The target is vacuolar protein-sorting-associated protein 25 from Saccharomyces cerevisiae.

Target sequence: MSALPPVYSFPPLYTRQPNSLTRRQQISTWIDIISQYCKTKKIWYMSVDGTVINDNELDSGSTDNDDSKKISKNLFNNEDIQRSVSQVFIDEIWSQMTKEGKCLPIDQSGRRSSNTTTTRYFILWKSLDSWASLILQWFEDSGKLNQVITLYELSEGDETVNWEFHRMPESLLYYCLKPLCDRNRATMLKDENDKVIAIKVV

Starting minibinder sequence: SEAEKIVAELKKVLEELAEAEAGSEENIETIRESVDFMLKYIDENDDPEKILSVIAEIFEMFYGFFVEDTDNPEIKEYLEQIREIIKKFKNR

The two are predicted to dock like this:
Amino acid sequence: MSALPPVYSFPPLYTRQPNSLTRRQQISTWIDIISQYCKTKKIWYMSVDGTVINDNELDSGSTDNDDSKKISKNLFNNEDIQRSVSQVFIDEIWSQMTKEGKCLPIDQSGRRSSNTTTTRYFILWKSLDSWASLILQWFEDSGKLNQVITLYELSEGDETVNWEFHRMPESLLYYCLKPLCDRNRATMLKDENDKVIAIKVV
Amino acid sequence: SEAEKIVAELKKVLEELAEAEAGSEENIETIRESVDFMLKYIDENDDPEKILSVIAEIFEMFYGFFVEDTDNPEIKEYLEQIREIIKKFKNR
Repeated sequence: MSALPPVYSFPPLYTRQPNSLTRRQQISTWIDIISQYCKTKKIWYMSVDGTVINDNELDSGSTDNDDSKKISKNLFNNEDIQRSVSQVFIDEIWSQMTKEGKCLPIDQSGRRSSNTTTTRYFILWKSLDSWASLILQWFEDSGKLNQVITLYELSEGDETVNWEFHRMPESLLYYCLKPLCDRNRATMLKDENDKVIAIKVV
Repeated sequence: SEAEKIVAELKKVLEELAEAEAGSEENIETIRESVDFMLKYIDENDDPEKILSVIAEIFEMFYGFFVEDTDNPEIKEYLEQIREIIKKFKNR
């Protein structure tokens, strides 16, 4: 599987290097590892400690039966080489990744958060604007302009199964759709609890 | 092929570096771990272009750190030999 590059098995990658130029390259490498791993596995978010639980994927090599143990993966803990990244360094990686627009800090409810309430990160292997453009293209190609489409249908609907945003969490879809609304190309519709549940793209 | 000859040359210098590091009073963990990784990667792969590309990327990222970690002139000389081998690969 090409989800993880050879450098993932390089032990010095896991130790925060004191040389600032080397450390910047380490962080850049980790951002690429996170982005590519999540893109390949269709993992939309990670916990602040790097834990991933992929509900859509069975543990392919670790658990095959109902009583077999299931191992959630922590991307920053490589058991094959017995190395882990410290949480302090993980936080530096998240900080830089956020600064580059490649992840989005969120709270437990999936809403954009500050550093004190952040429990997870959405992983943006495409920028919010790139996602917005892809979703707009779907509306145009599928003849869905000027129609109300629910966020559920965008994520889980049969007409999006072949599109990269299929199965994107609705809370992330909200942030991906905002650019269209900001440009007056779309209007969001809310339920009685003020939760966005649908969009109309023009 | 030329890439296979470069890999063989690289492997030889890495083995000599591993021996020099093991006999050194410094025992520089980062250099040892890096050499062990590179030797294992050479053994586990059969594509010399891929081997050289991966090792070059890692070595260039950490070269300055490796040189700063040691005052041992024998180890520094081997690090320079590896650097020159990688340079030969990149200039092909």

All structures described here, and all gains, losses and neutral effects, are computational estimates rather than measurements.

## Variant 1: positions 33, 34 and 66

The interaction made by the p.Glu33Ile, p.Ser34Leu, p.Phe66Ile variant is predicted to lose much of the starting design's strength. Ile33 lies against target Pro11 and Pro12 but cannot replace the glutamate's salt bridge to target Arg83, a plausible part of the cost. Leu34 meets target Phe10 as the serine does, and position 66 stays outside the interface.

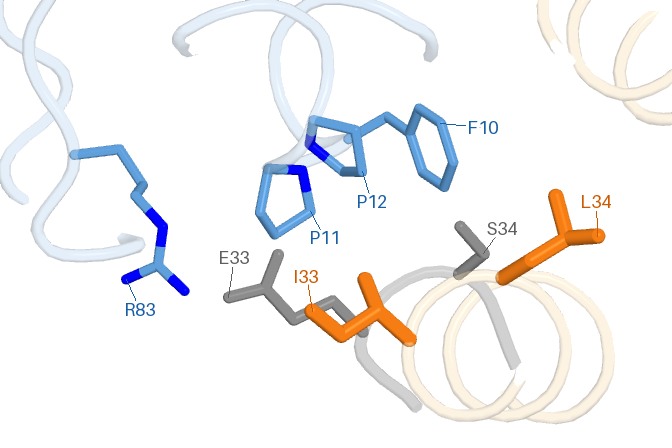
The p.Glu33Ile and p.Ser34Leu mutations (old side chains gray, new orange) beside target Phe10, Pro11, Pro12 and Arg83 (blue). These views use one predicted model apiece and draw its polar contacts as dashes; only those that persist from model to model count as bonds in the text.

## Variant 2: positions 37 and 66

With p.Phe37Arg and p.Phe66Tyr, modelled binding is far weaker than in the starting design. Arg37 keeps the contacts with target Ser9 and Phe10, hydrogen-bonds to the Ser9 backbone and reaches Pro11 and Ile81, while Tyr66 only grazes target Pro12. Binder Thr30, Ser34 and Tyr41 all lose contacts, which may outweigh these additions.

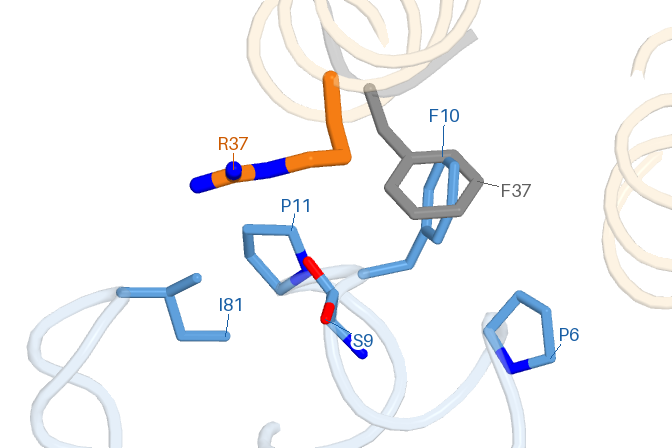
The p.Phe37Arg mutation with target Ser9, Phe10, Pro11 and Ile81.

## Variant 3: positions 37, 54 and 58

Together, p.Phe37Ser, p.Val54Met and p.Ile58Phe are predicted to weaken binding greatly. Ser37 trades packing against target Ser9 and Phe10 for a hydrogen bond to the Ser9 backbone. Met54 loses target Pro6, which the larger Phe58 picks up. No single mutation can be blamed.

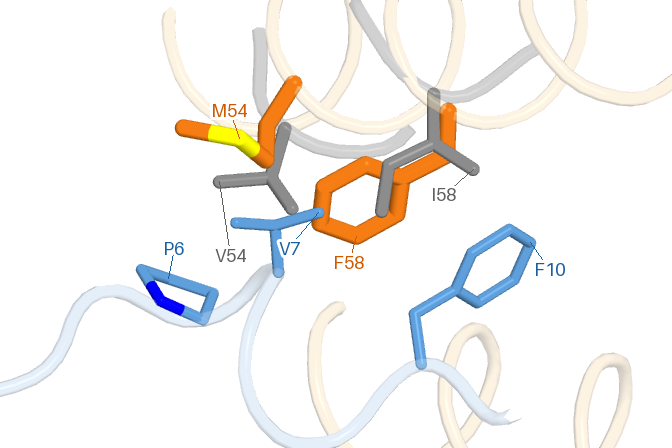
The p.Ile58Phe and p.Val54Met mutations near target Pro6, Val7 and Phe10.

## Variant 4: positions 33 and 61

Introduced into the starting binder, p.Glu33Tyr and p.Met61Gln are a large predicted setback. They remove the charge that pairs with target Arg83 and make the side chain against target Gln25 more polar. The binder cannot be placed reliably, so its new contacts are unknown.

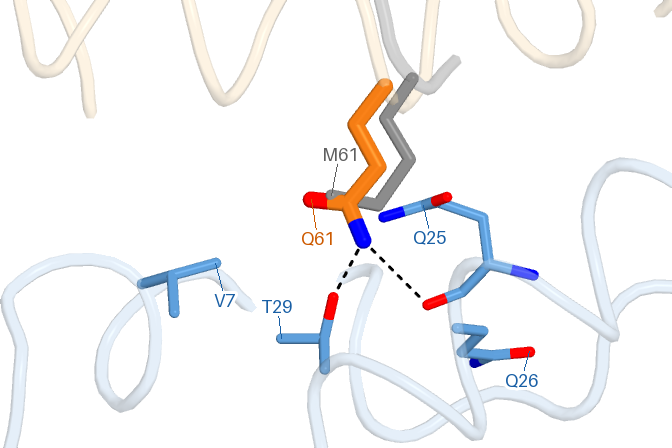
The p.Met61Gln mutation with target Val7, Gln25, Gln26 and Thr29.

## Variant 5: positions 37 and 66

The p.Phe37Tyr, p.Phe66Val variant is expected to keep roughly the starting affinity. Tyr37 preserves the ring against target Ser9 and Phe10 and adds a hydrogen bond to the Pro6 backbone, while Val66 makes no steady contact. With no net gain, neither mutation is carried forward.

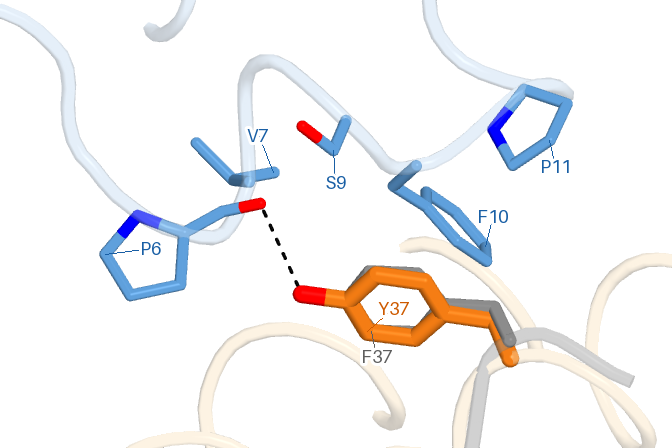
The p.Phe37Tyr mutation beside target Pro6, Ser9 and Phe10.

## Variant 6: positions 41 and 54

With p.Tyr41Ile and p.Val54Met, the modelled interaction loses a great deal of strength against the start. Both original residues touch target Pro6. Met54 still does, but the shorter Ile41 does not, and binder Ile58 loses target Val7. Poorer coverage of this nonpolar patch may explain the loss.

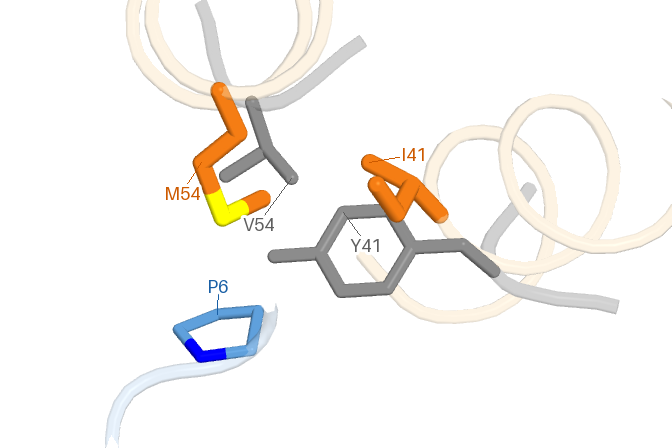
The p.Val54Met and p.Tyr41Ile mutations around target Pro6.

## Variant 7: positions 33, 58 and 62

In the p.Glu33Ile, p.Ile58Asn, p.Phe62Val variant, predicted binding is far weaker than at the start. No dependable bound structure emerges. Originally, Ile58 covers target Val7 and Phe10, and Phe62 spans target Phe10, Pro12, Gln17 and Thr22. Polar or smaller replacements probably erode this hydrophobic center, while Ile33 again removes the salt bridge.

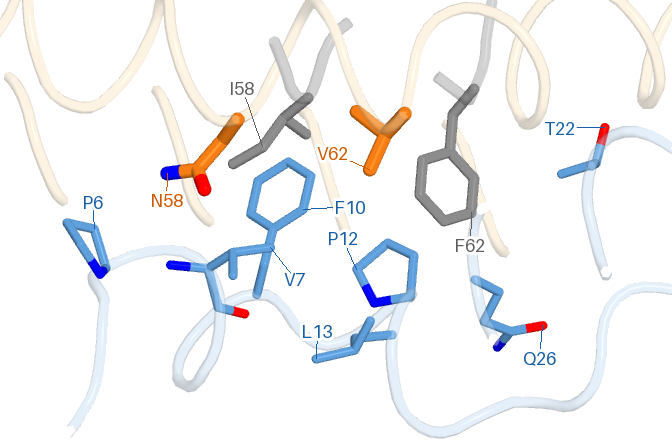
The p.Phe62Val and p.Ile58Asn mutations with target Val7, Phe10, Pro12 and Thr22.

## Variant 8: positions 34 and 37

The pair p.Ser34Ile and p.Phe37Trp is predicted to strengthen binding greatly, making this the best design so far. Ile34 offers target Phe10 a more hydrophobic partner. Trp37 keeps target Ser9 and Phe10, adds Pro6 and Pro11, and hydrogen-bonds to Ser9. On helix 3, the backbones of binder Gly64 and Phe65 gain hydrogen bonds to target Asn19 and Thr22, respectively, so some benefit may be indirect.

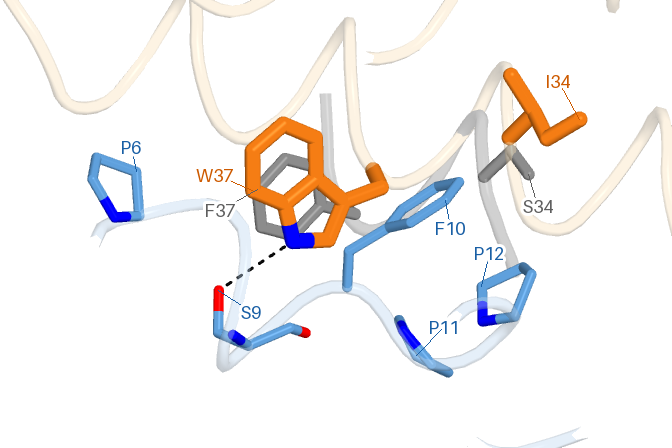
The p.Phe37Trp and p.Ser34Ile mutations beside target Pro6, Ser9, Phe10 and Pro11.

## Variant 9: positions 61 and 62

Introduced into variant 8, p.Met61Ser and p.Phe62Val are a severe setback for computed binding. Met61 had reached target Leu13, Gln25, Gln26 and Thr29, next to the broad patch under binder Phe62. The shorter side chains presumably cannot fill this space, though the new complex is too uncertain to confirm it.

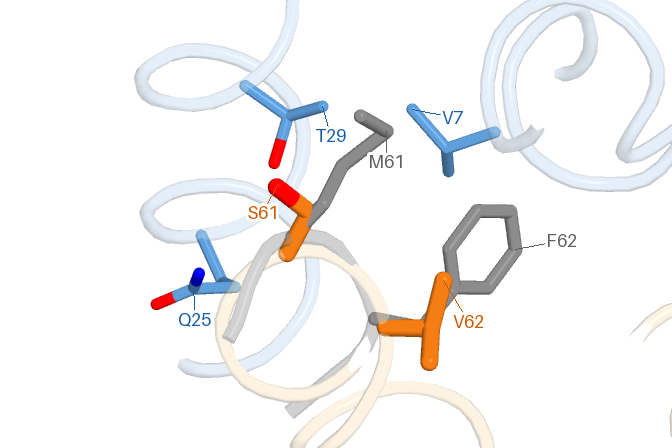
The p.Met61Ser and p.Phe62Val mutations near target Val7, Gln25 and Thr29, with the old binder overlaid on the new pose.

## Variant 10: positions 37 and 87

The p.Trp37Phe, p.Lys87Glu variant is expected to gain slight affinity over variant 8 and becomes the best design so far. Phe37 retains only the packing against target Ser9 and Phe10, and position 87, on helix 4, has no steady target contact either way. The contacts do not explain the gain, but the tryptophan's hydrogen bonds appear dispensable.

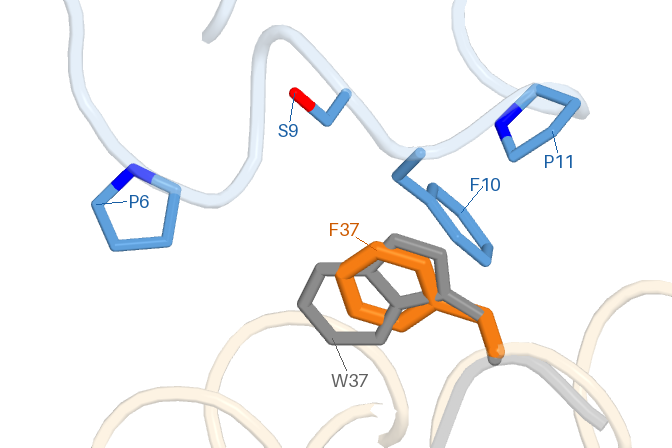
The p.Trp37Phe mutation with target Pro6, Ser9, Phe10 and Pro11.

## Variant 11: positions 65 and 68

The interaction made by the p.Phe65Gln, p.Glu68Asp variant loses predicted strength against variant 10. Gln65 adds packing along target Gln17, Pro18, Asn19 and Thr22 and a hydrogen bond to the Asn19 backbone. Asp68 keeps the glutamate's bond to target Asn19. However, binder Met61 loses target Leu13 and Gln26, and binder Gly64 loses its hydrogen bond, possibly offsetting the gains.

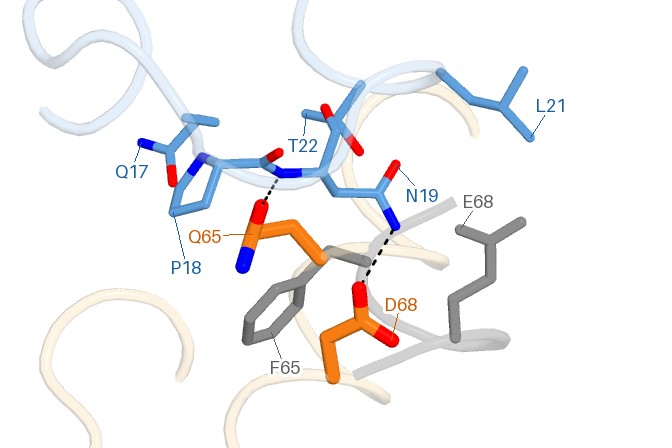
The p.Phe65Gln and p.Glu68Asp mutations along target Gln17, Pro18, Asn19 and Thr22.

## Variant 12: positions 64, 65 and 69

With p.Gly64Asn, p.Phe65Glu and p.Asp69Glu, modelled binding is far weaker than in variant 10. Glu65 settles against the target loop much as glutamine does, but positions 64 and 69 both lose hydrogen bonds to target Asn19. Binder Met61 also sheds most of its packing, suggesting that helix 3 sits less well.

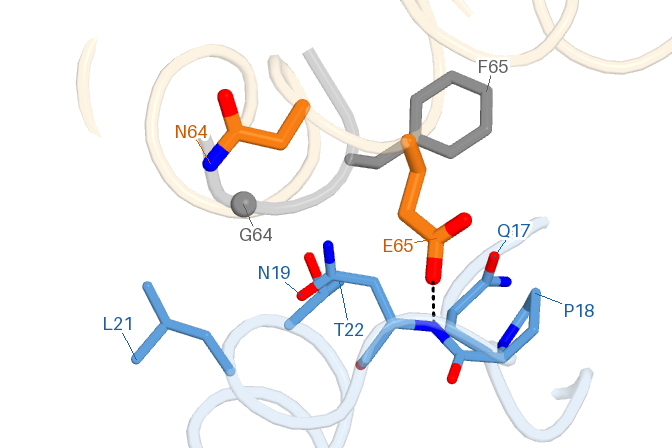
The p.Phe65Glu and p.Gly64Asn mutations near target Gln17, Asn19, Leu21 and Thr22.

## Variant 13: positions 62, 68 and 69

Combined, p.Phe62Leu, p.Glu68Leu and p.Asp69Leu are predicted to weaken binding sharply relative to variant 10. No trustworthy placement is found. The likely costs are the central aromatic ring and the side-chain hydrogen bonds from positions 68 and 69 to target Asn19, which leucine cannot form.

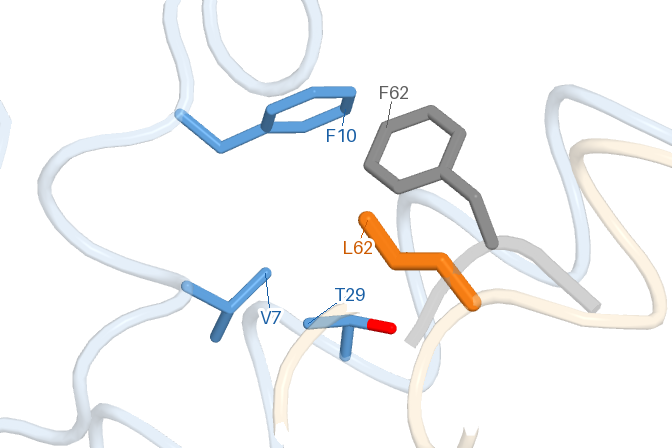
The p.Phe62Leu mutation near target Val7, Phe10 and Thr29, with the old binder overlaid on the new pose.

## Variant 14: positions 64 and 69

Introduced into variant 10, p.Gly64Asp and p.Asp69Lys are a major predicted setback. Both positions again lose their hydrogen bonds to target Asn19. Asp64 also puts a charge against nonpolar target Leu21, at a spot that may be better suited to glycine's small size.

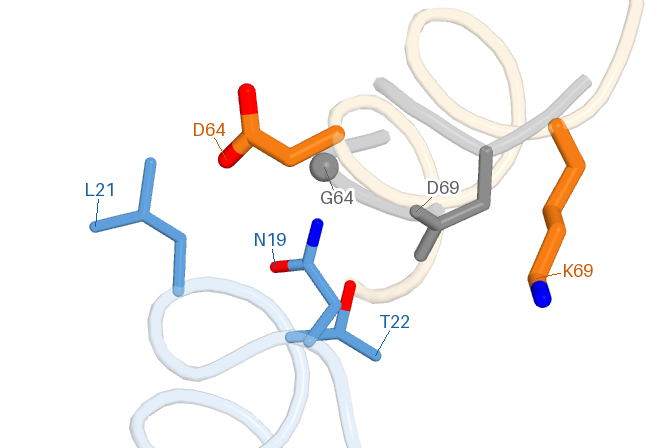
The p.Gly64Asp and p.Asp69Lys mutations beside target Asn19, Leu21 and Thr22.

## Variant 15: positions 34, 61 and 62

The p.Ile34Ala, p.Met61Lys, p.Phe62Leu variant is expected to lose much of variant 10's affinity. Ala34 still touches target Phe10, but Leu62 retains only that residue from the ring's broad footprint, and Lys61 merely brushes target Gln25, Thr29 and Asp32. The binder shifts, consistent with positions 61 and 62 acting as anchors.

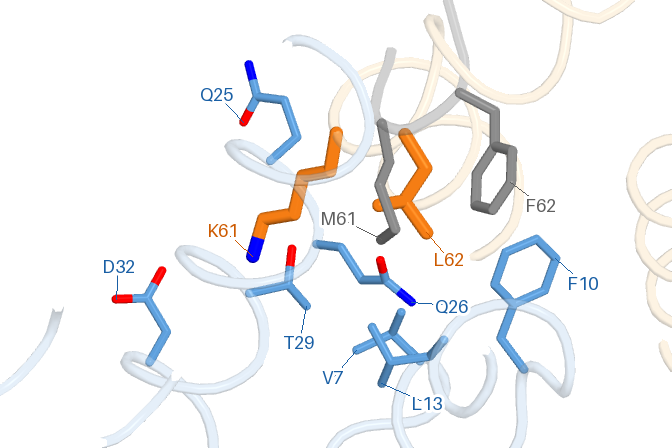
The p.Phe62Leu and p.Met61Lys mutations with target Phe10, Leu13, Gln25, Thr29 and Asp32.

## Variant 16: positions 34, 57 and 65

With p.Ile34Ser, p.Glu57Phe and p.Phe65Gln, the modelled interaction gains a little strength over variant 10, and all three are carried forward. Phe57 rests on target Val7 and Thr29, which the glutamate hardly reaches, and their methyl groups plausibly suit a nonpolar ring. Ser34 keeps contact with target Phe10. Gln65 again lines target Gln17, Pro18, Asn19 and Thr22 and bonds to the Asn19 backbone, though variant 11 shows that this does not guarantee a gain.

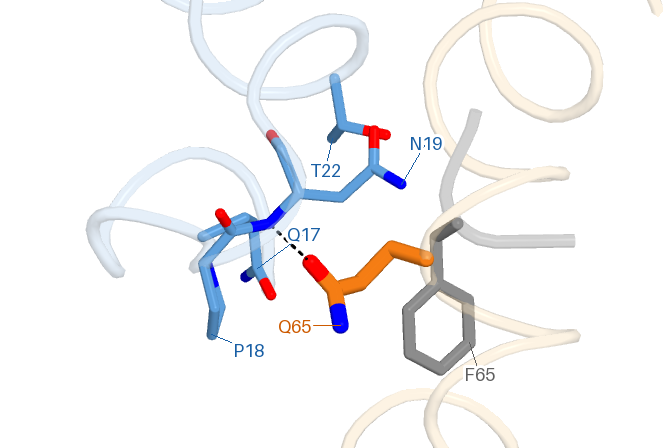
The p.Phe65Gln mutation along target Gln17, Pro18, Asn19 and Thr22.

## Variant 17: positions 37 and 58

In the p.Phe37Ala, p.Ile58Phe variant, predicted binding is about as strong as in variant 16, and neither mutation is kept. Ala37 loses target Ser9, while Phe58 exchanges target Val7 for Pro12. Binder Tyr41 and Val54 take up contact with target Phe10 as binder Ser34 and Phe62 release it, so repacking may compensate for the smaller residue at 37.

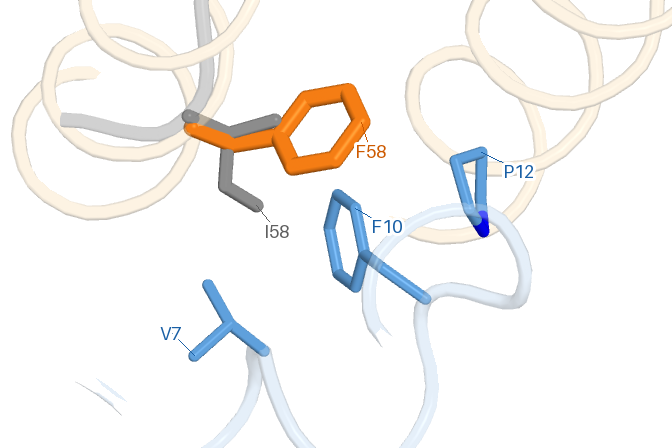
The p.Ile58Phe mutation beside target Val7, Phe10 and Pro12.

## What the predictions favor

Variant 16 is the best overall, with a confidently modelled interface and far stronger predicted binding than the start. Its net mutations are p.Glu57Phe, p.Phe65Gln and p.Lys87Glu.

Final sequence: SEAEKIVAELKKVLEELAEAEAGSEENIETIRESVDFMLKYIDENDDPEKILSVIAFIFEMFYGQFVEDTDNPEIKEYLEQIREIIEKFKNR

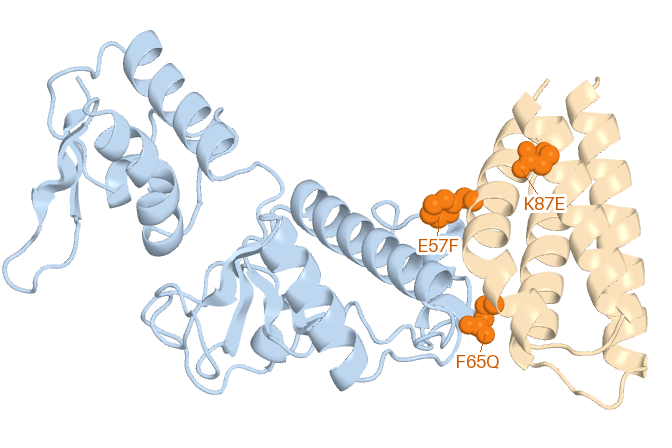
The final complex, with the target pale blue, the binder pale orange and side chains that differ from the start as orange spheres.

Every variant combines mutations, so preferences at single positions are inferences. The predictions favor hydrophobic cover over the target's Pro6 to Leu13 stretch, supplied by binder Tyr41, Val54, Phe57, Ile58, Met61 and Phe62. Position 37 accepts several aromatic rings, or alanine alongside Phe58, and position 34 accepts serine or isoleucine. At the edges, they favor acidic Glu33 opposite target Arg83, and small Gly64 with hydrogen-bonding Gln65 and Glu68 near target Asn19.

They disfavor smaller or more polar residues at binder positions 61 and 62, loss of the acid at 33, methionine at 54, and asparagine or aspartate at 64. Extra hydrogen bonds are no assurance of better predicted binding, especially when existing packing is lost.